User: The target is a HepT-like domain-containing protein from Desulfobacteraceae.

Target sequence: MSGKDSFLEDERKNIEKAVIMIEGLTEKTDLSKYEVIALGTLLQNIYTGIEGIIRYQLQNMGVRLQKDENWHKNLLMKSREHGIISDAQFEGLLELLLFRHMHMHGYGFMLDETRLRELAAPVPDLCKGFLKNQNK

Starting minibinder: MSEAEEREEIRRLIRMLLKLFLQLLEMFRRRAERIEEAAGEEDEAEAAEAEEDIEDMLRQIPRLRDVIAEVRRRAQ

Predicted structure:
Amino acid sequence: MSGKDSFLEDERKNIEKAVIMIEGLTEKTDLSKYEVIALGTLLQNIYTGIEGIIRYQLQNMGVRLQKDENWHKNLLMKSREHGIISDAQFEGLLELLLFRHMHMHGYGFMLDETRLRELAAPVPDLCKGFLKNQNK
Amino acid sequence: MSEAEEREEIRRLIRMLLKLFLQLLEMFRRRAERIEEAAGEEDEAEAAEAEEDIEDMLRQIPRLRDVIAEVRRRAQ
């Protein structure tokens, strides 16, 4: 396995760890305020991890994107065009991208358990499907 | 809630926070390696994106530190 393949393998493993933690949190009936914060961090980390894999794969395909204010959305659009993600995965990742923008800008008052559970609900399946495609 | 139940909940929270911190540190490590690789490939765009990921993750560290400190205060 080359050094470049080790990046993908390590990132996949780390995403799987984050999914396990999300599943453990969402199985609980109630989350403490500390667990709500952890869930938000996990969701941001999931997006960052998946985006990193996508960037790596598009680079390997020779796809170049101009850096502009829509860079992240354009990245997801190109990923869908090249078959890296499905339409359903694209929609789920857009939701996480919008959350990441809010979370990064310190809108901590937006860390509502109900909203985070809604965002988190499809994430394990989204990640498992994405990572399965990476093994093809 | 009894004192024993509260101590167990605090331990559980600390373990969860440590796992999250380790997960985040792995992301730092990979991005640092990616920056070095991208520089060697003269891929300035990817190096910049990996640096941006690191900056985003650095914003998460003070939040996690504050959470850990709050949990520890409850242990006292």

All structures and binding effects discussed here are model predictions, not experimental findings.

What does p.Ala50Tyr do to the binder?

Advisor: Predicted binding is essentially unchanged. Ala50, in the binder's second helix, only grazes the target's Arg55. Tyrosine reaches toward the target's Gly52, Tyr56 and Gln59 as well, but every contact stays faint, and the salt bridges made by binder Glu46 and Glu49 disappear. The extra bulk seems to find no snug site, and alanine stays.

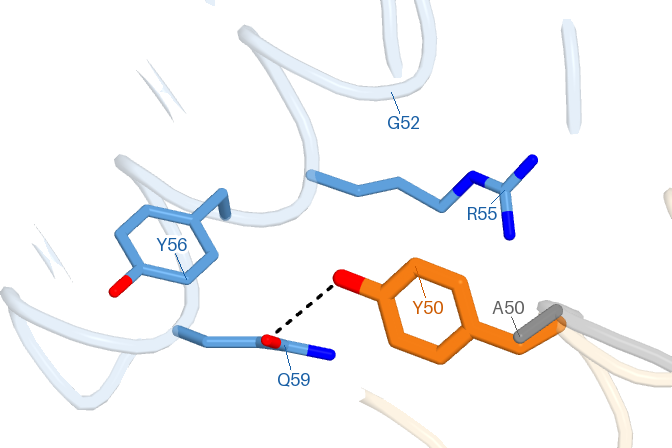
The p.Ala50Tyr site, with the old side chain gray, the new one orange, and target Gly52, Arg55, Tyr56 and Gln59 blue. Here and below, any dashes link polar atoms that lie close in one sampled model; the text counts only contacts that most of the models share.

User: What about p.Asp53Ile, in the same helix?

Advisor: It is computed to be strongly unfavorable. Asp53 rests against the target's Thr48 and forms a salt bridge with its Arg55, despite lying near its negatively charged Glu51. With isoleucine, the binder cannot be placed reliably on the target. Losing the charge pair is a plausible cause, so aspartate remains.

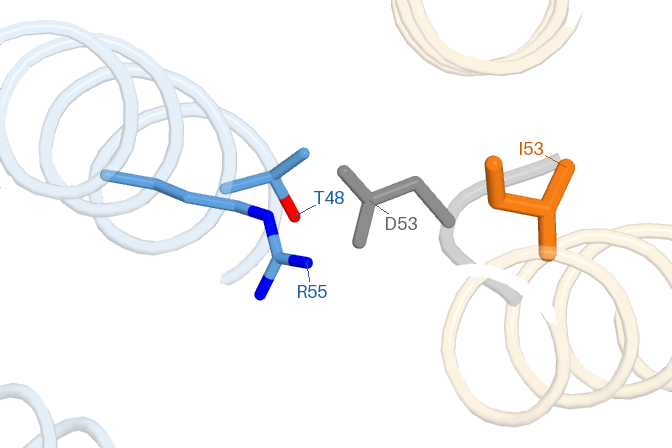
Binder substitution p.Asp53Ile beside target Thr48 and Arg55.

User: How does p.Gln23Phe fare?

Advisor: Predicted binding is stronger. Gln23, in the first helix, touches the target's Asn14 and Met21 and hydrogen-bonds to its Asn45. Phenylalanine gives up that bond but keeps a backbone hydrogen bond to Asn14, still touches all three residues, and adds the target's Ala18 and Leu42. The ring probably fills a largely nonpolar hollow better than an amide can. Elsewhere, binder Asp56 trades a salt bridge with target Arg100 for a hydrogen bond to target Gln44. This becomes the best design so far.

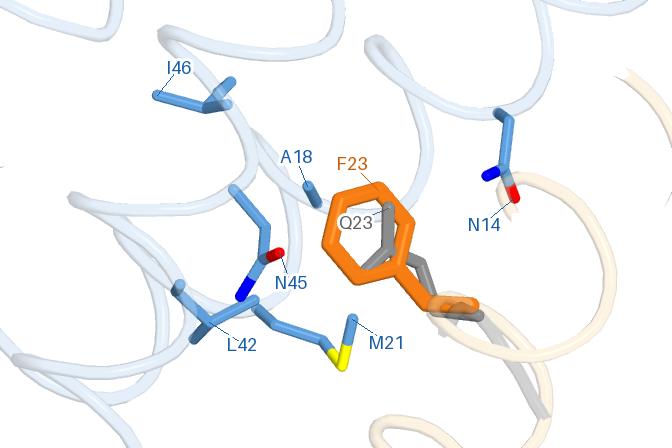
Binder substitution p.Gln23Phe among target Asn14, Ala18, Met21, Leu42 and Asn45.

User: With Phe23 in place, what does p.Glu37Gln do?

Advisor: The calculation is indifferent to it. Neither glutamate nor glutamine makes lasting contact with the target from this first-helix position, which may be why removing the charge matters little. The substitution is not kept.

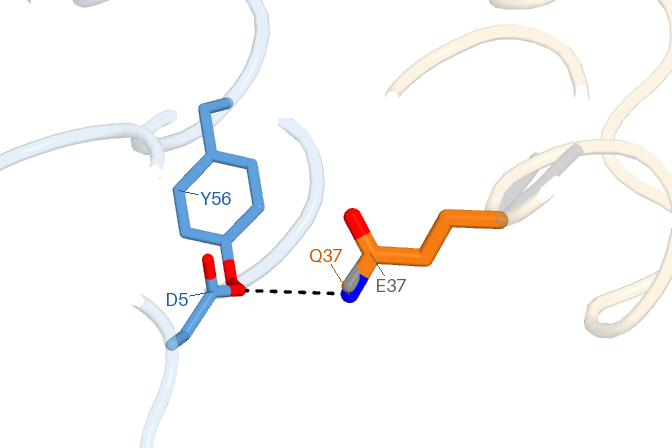
Binder substitution p.Glu37Gln, shown with target Asp5 and Tyr56.

User: And p.Leu20Gln?

Advisor: The calculation heavily disfavors it. Leu20, one helical turn from Phe23, nestles against the target's Ala38, Thr41 and Leu42. Glutamine hydrogen-bonds to the Ala38 backbone and still touches Leu42, but loses Thr41. That bond probably cannot repay the cost of stripping water from an amide on a greasy surface. Leucine stays.

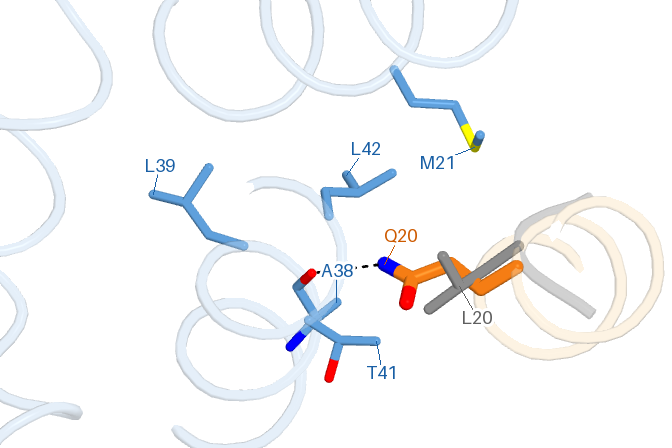
Binder substitution p.Leu20Gln against target Ala38, Thr41 and Leu42.

User: What happens with p.Phe23Tyr?

Advisor: It is inferior by the score. Tyrosine keeps the phenylalanine's contacts and adds hydrogen bonds to the backbone of the target's Asn45 and Ile46. The contacts alone do not explain the decline, though burying a hydroxyl may cost more than those bonds return. The best design so far retains Phe23.

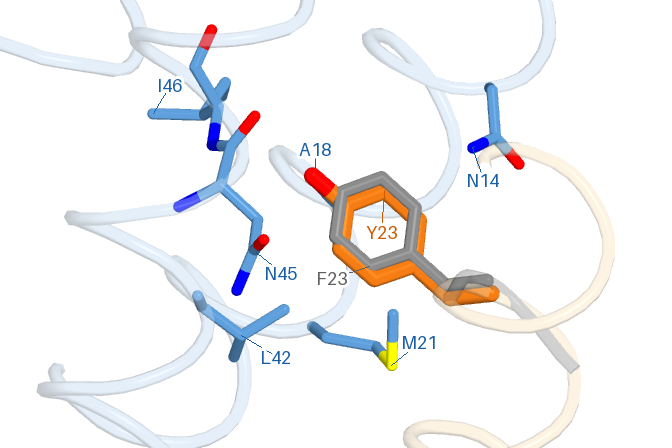
Binder substitution p.Phe23Tyr with target Asn14, Met21, Leu42, Asn45 and Ile46.

User: What is the effect of p.Asp56Ala?

Advisor: Predicted binding is much weaker. Asp56, in the second helix, hydrogen-bonds to the target's Gln44 and lies against its Met104. The alanine variant yields no trustworthy model of the complex. A methyl group cannot make that hydrogen bond, which may account for the loss, and the substitution is dropped.

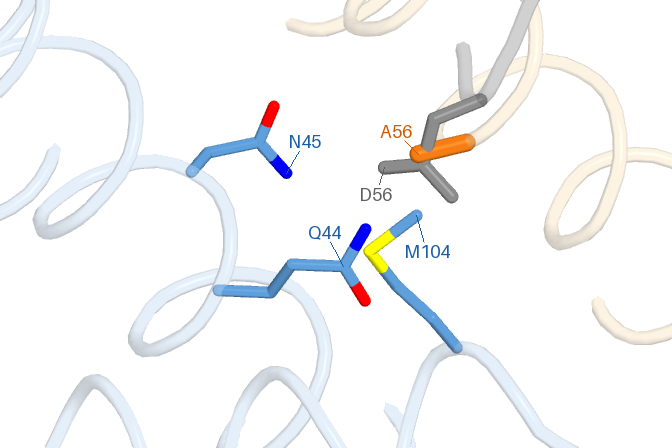
Binder substitution p.Asp56Ala near target Gln44, Asn45 and Met104.

User: How about p.Glu26Leu, in the first helix?

Advisor: This substitution is computed to be highly unfavorable. Glu26 only brushes the target's Asn14, yet with leucine the binder's placement becomes uncertain. So faint a contact does not explain so large an effect. Glutamate is retained.

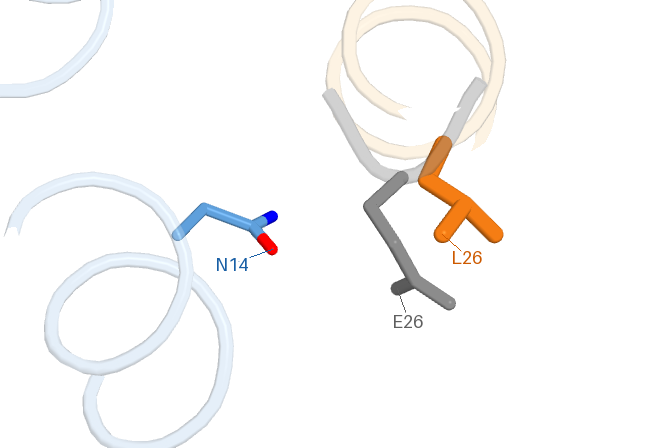
Binder substitution p.Glu26Leu next to target Asn14.

User: What does p.Asp56Gly give?

Advisor: It is far inferior by the score. As with alanine, no dependable bound arrangement emerges. Glycine can also loosen a helix, but helix-friendly alanine fares badly too, so the likelier shared cause is losing the aspartate's contacts with target Gln44 and Met104. Asp56 stays.

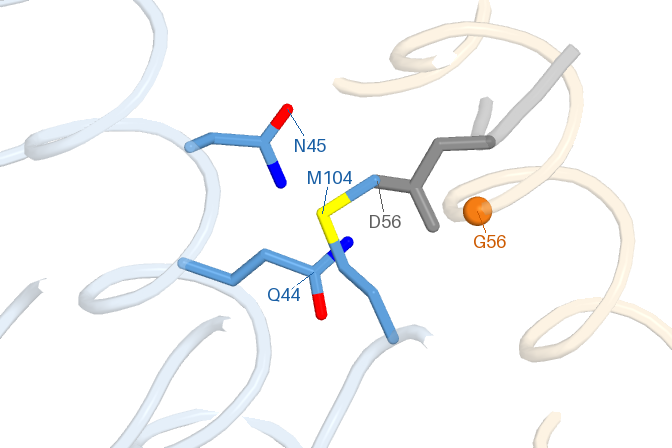
Binder substitution p.Asp56Gly near target Gln44, Asn45 and Met104.

User: And p.Arg63Asn, further along the second helix?

Advisor: It is strongly disfavored by the calculation. Arg63 just skims the target's His103, and asparagine just skims its Ile37 instead. Elsewhere, binder Leu13 loses touch with target Tyr34 and Glu35, and binder Arg34 loses its hydrogen bond to target Gln59. The local contacts explain little, although asparagine's poor fit in helices could disturb the wider interface. It is not adopted.

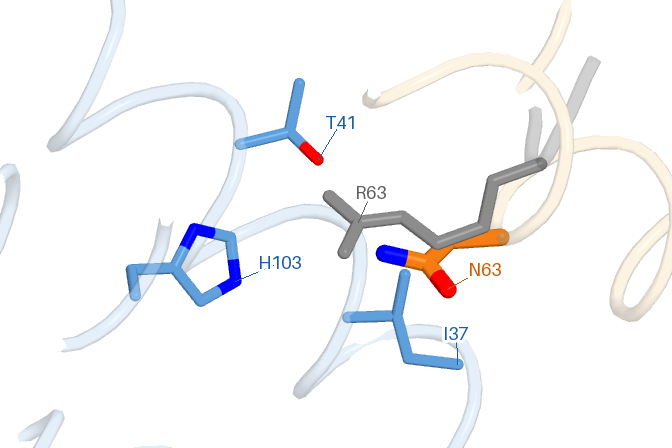
Binder substitution p.Arg63Asn with target Ile37, Thr41 and His103.

User: What comes of p.Asp53Ala?

Advisor: Much weaker binding is predicted. In the best design so far, Asp53 touches the target's Thr48 and pairs with its Arg55 and Arg100. Alanine holds no stable contact, and binder Arg31 also loses its salt bridge to target Glu11 and its hydrogen bond to the Thr48 backbone. Both a small and a bulky nonpolar replacement fare badly, suggesting that the carboxylate is what matters. Aspartate stays.

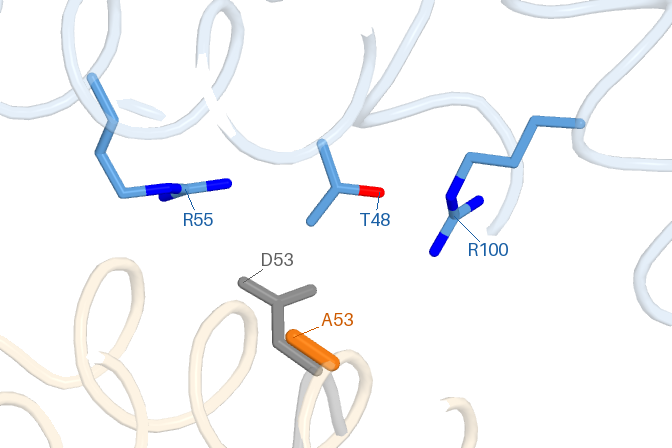
Binder substitution p.Asp53Ala with target Thr48, Arg55 and Arg100.

User: Does p.Lys19Arg change anything?

Advisor: The two designs are about level by the score. Lys19, in the first helix, has a glancing contact with the target's Met21. Arginine keeps the positive charge and leans on that methionine more fully, apparently to little benefit. Lysine is kept.

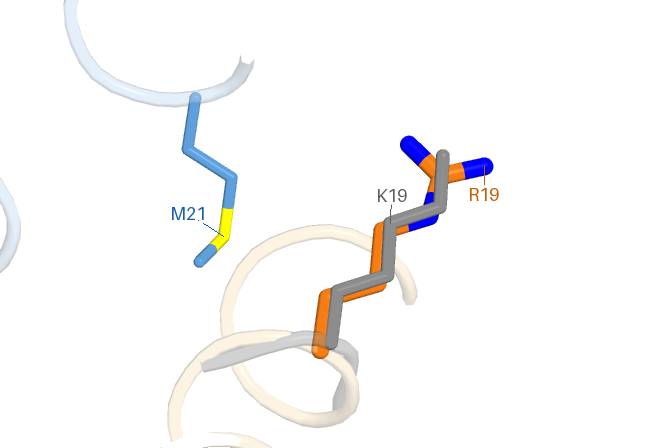
Binder substitution p.Lys19Arg beside target Met21.

User: What about p.Glu49Met?

Advisor: The calculation favors it. Glu49, in the second helix, lies against the target's Arg55 and Trp71, with a salt bridge to its Lys67 and a hydrogen bond to Trp71, but sits close to its like-charged Glu51. Methionine gives up the polar bonds and settles against the target's Arg55, Leu65, Lys67 and Trp71, while binder Ala45 also meets Leu65. A flexible nonpolar chain probably suits the tryptophan ring and these aliphatic stretches, and it avoids repulsion from Glu51. Met49 joins Phe23 in the best design so far.

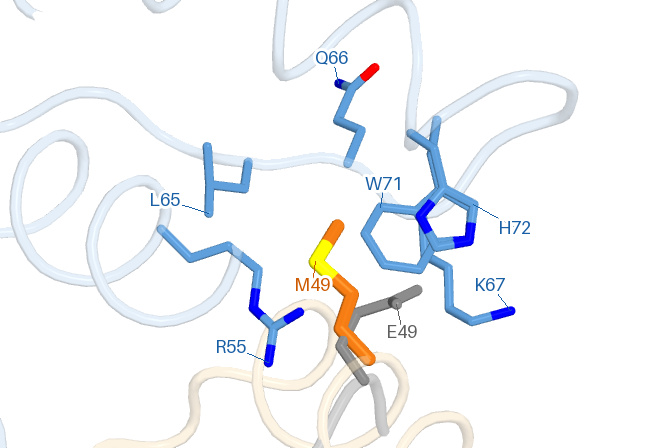
Binder substitution p.Glu49Met among target Arg55, Leu65, Lys67 and Trp71.

User: On that background, how does p.Arg74Glu do?

Advisor: It is computed to be neutral. Near the binder's C-terminus, either side chain lies against the target's Tyr34 and hydrogen-bonds to it. That contact seems to need a long polar side chain more than a particular charge. Arginine remains.

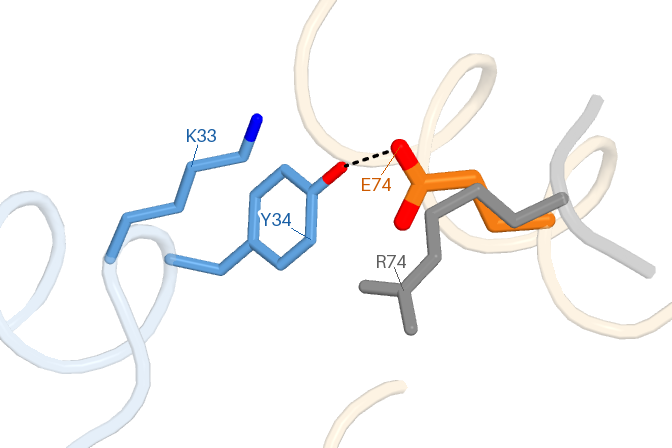
Binder substitution p.Arg74Glu near target Lys33 and Tyr34.

User: And p.Val67Ala?

Advisor: Predicted binding hardly moves. Val67, in the second helix, contacts the target's Tyr34 and Ile37, whereas alanine only just reaches Tyr34. Binder Arg63 gains contact with Ile37, which may compensate. Valine is left in place.

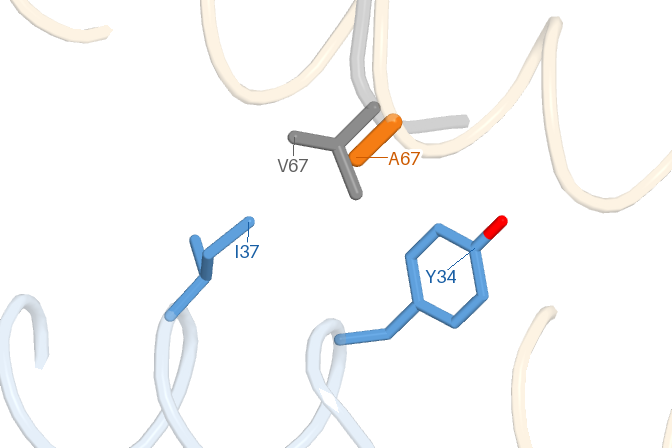
Binder substitution p.Val67Ala facing target Tyr34 and Ile37.

User: What does p.Arg63Thr do?

Advisor: It is neither favored nor disfavored by the calculation. Arg63 has no persistent target contact in the best design so far, and threonine lightly touches the target's Ile37. Arginine thus seems dispensable here, so lost charge is a poor explanation for the asparagine result, although that step lacked Met49. Threonine is not carried forward.

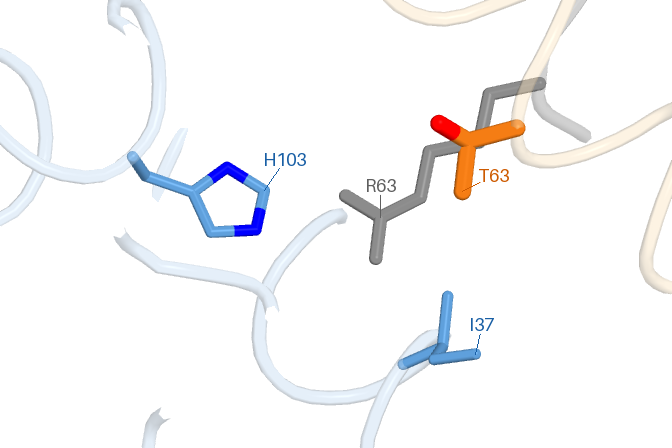
Binder substitution p.Arg63Thr with target Ile37 and His103.

User: How does p.Glu41Ala turn out?

Advisor: Predicted binding is about the same. At the end of the first helix, neither Glu41 nor alanine engages the target consistently. Binder Ala45 and Met49 lose contact with target Leu65, while binder Glu46 gains a hydrogen bond to target Gln59, with no clear net effect. Glutamate stays.

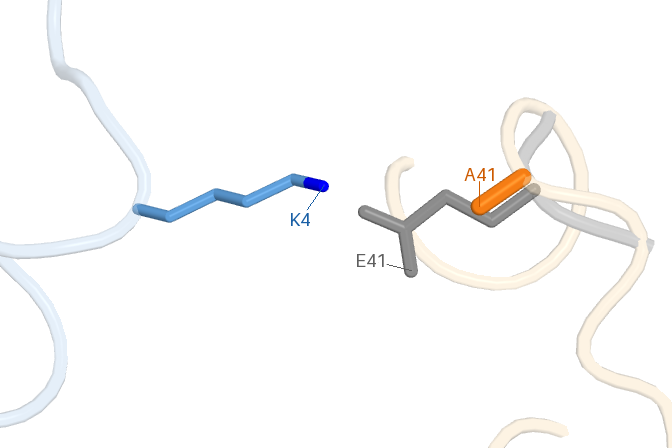
Binder substitution p.Glu41Ala, shown with target Lys4.

User: Which design is best overall, and what does this target want from a binder?

Advisor: The best is p.Gln23Phe + p.Glu49Met, which has a confidently modelled interface and stronger predicted binding than the start.

Its sequence is: MSEAEEREEIRRLIRMLLKLFLFLLEMFRRRAERIEEAAGEEDEAEAAMAEEDIEDMLRQIPRLRDVIAEVRRRAQ

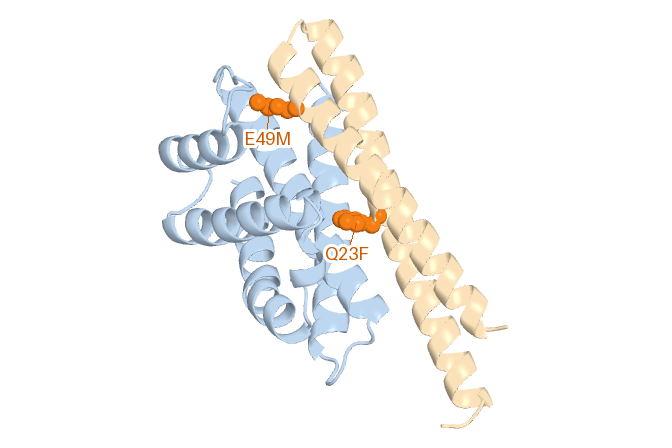
The whole final complex, with the target pale blue, the binder pale orange and the side chains that differ from the start as orange spheres.

The predictions favor nonpolar side chains at three binder positions: leucine at 20 against target Ala38, Thr41 and Leu42; phenylalanine at 23 among target Ala18, Met21 and Leu42; and methionine at 49 beside target Leu65 and Trp71. They also favor aspartate at binder position 53, paired with target Arg55, and at 56, hydrogen-bonded to target Gln44. Binder Arg30 and Arg31 form modelled salt bridges with target Glu11, though no step tests them.

Binder positions 19, 37, 41, 50, 67 and 74 tolerate the substitutions tried, without predicted gain. The calculations argue against glutamine at 20, glutamine or tyrosine in place of Phe23, and removing either Asp53 or Asp56. They also disfavor leucine at 26 and asparagine at 63, so a faint contact does not guarantee that a position is safe to change.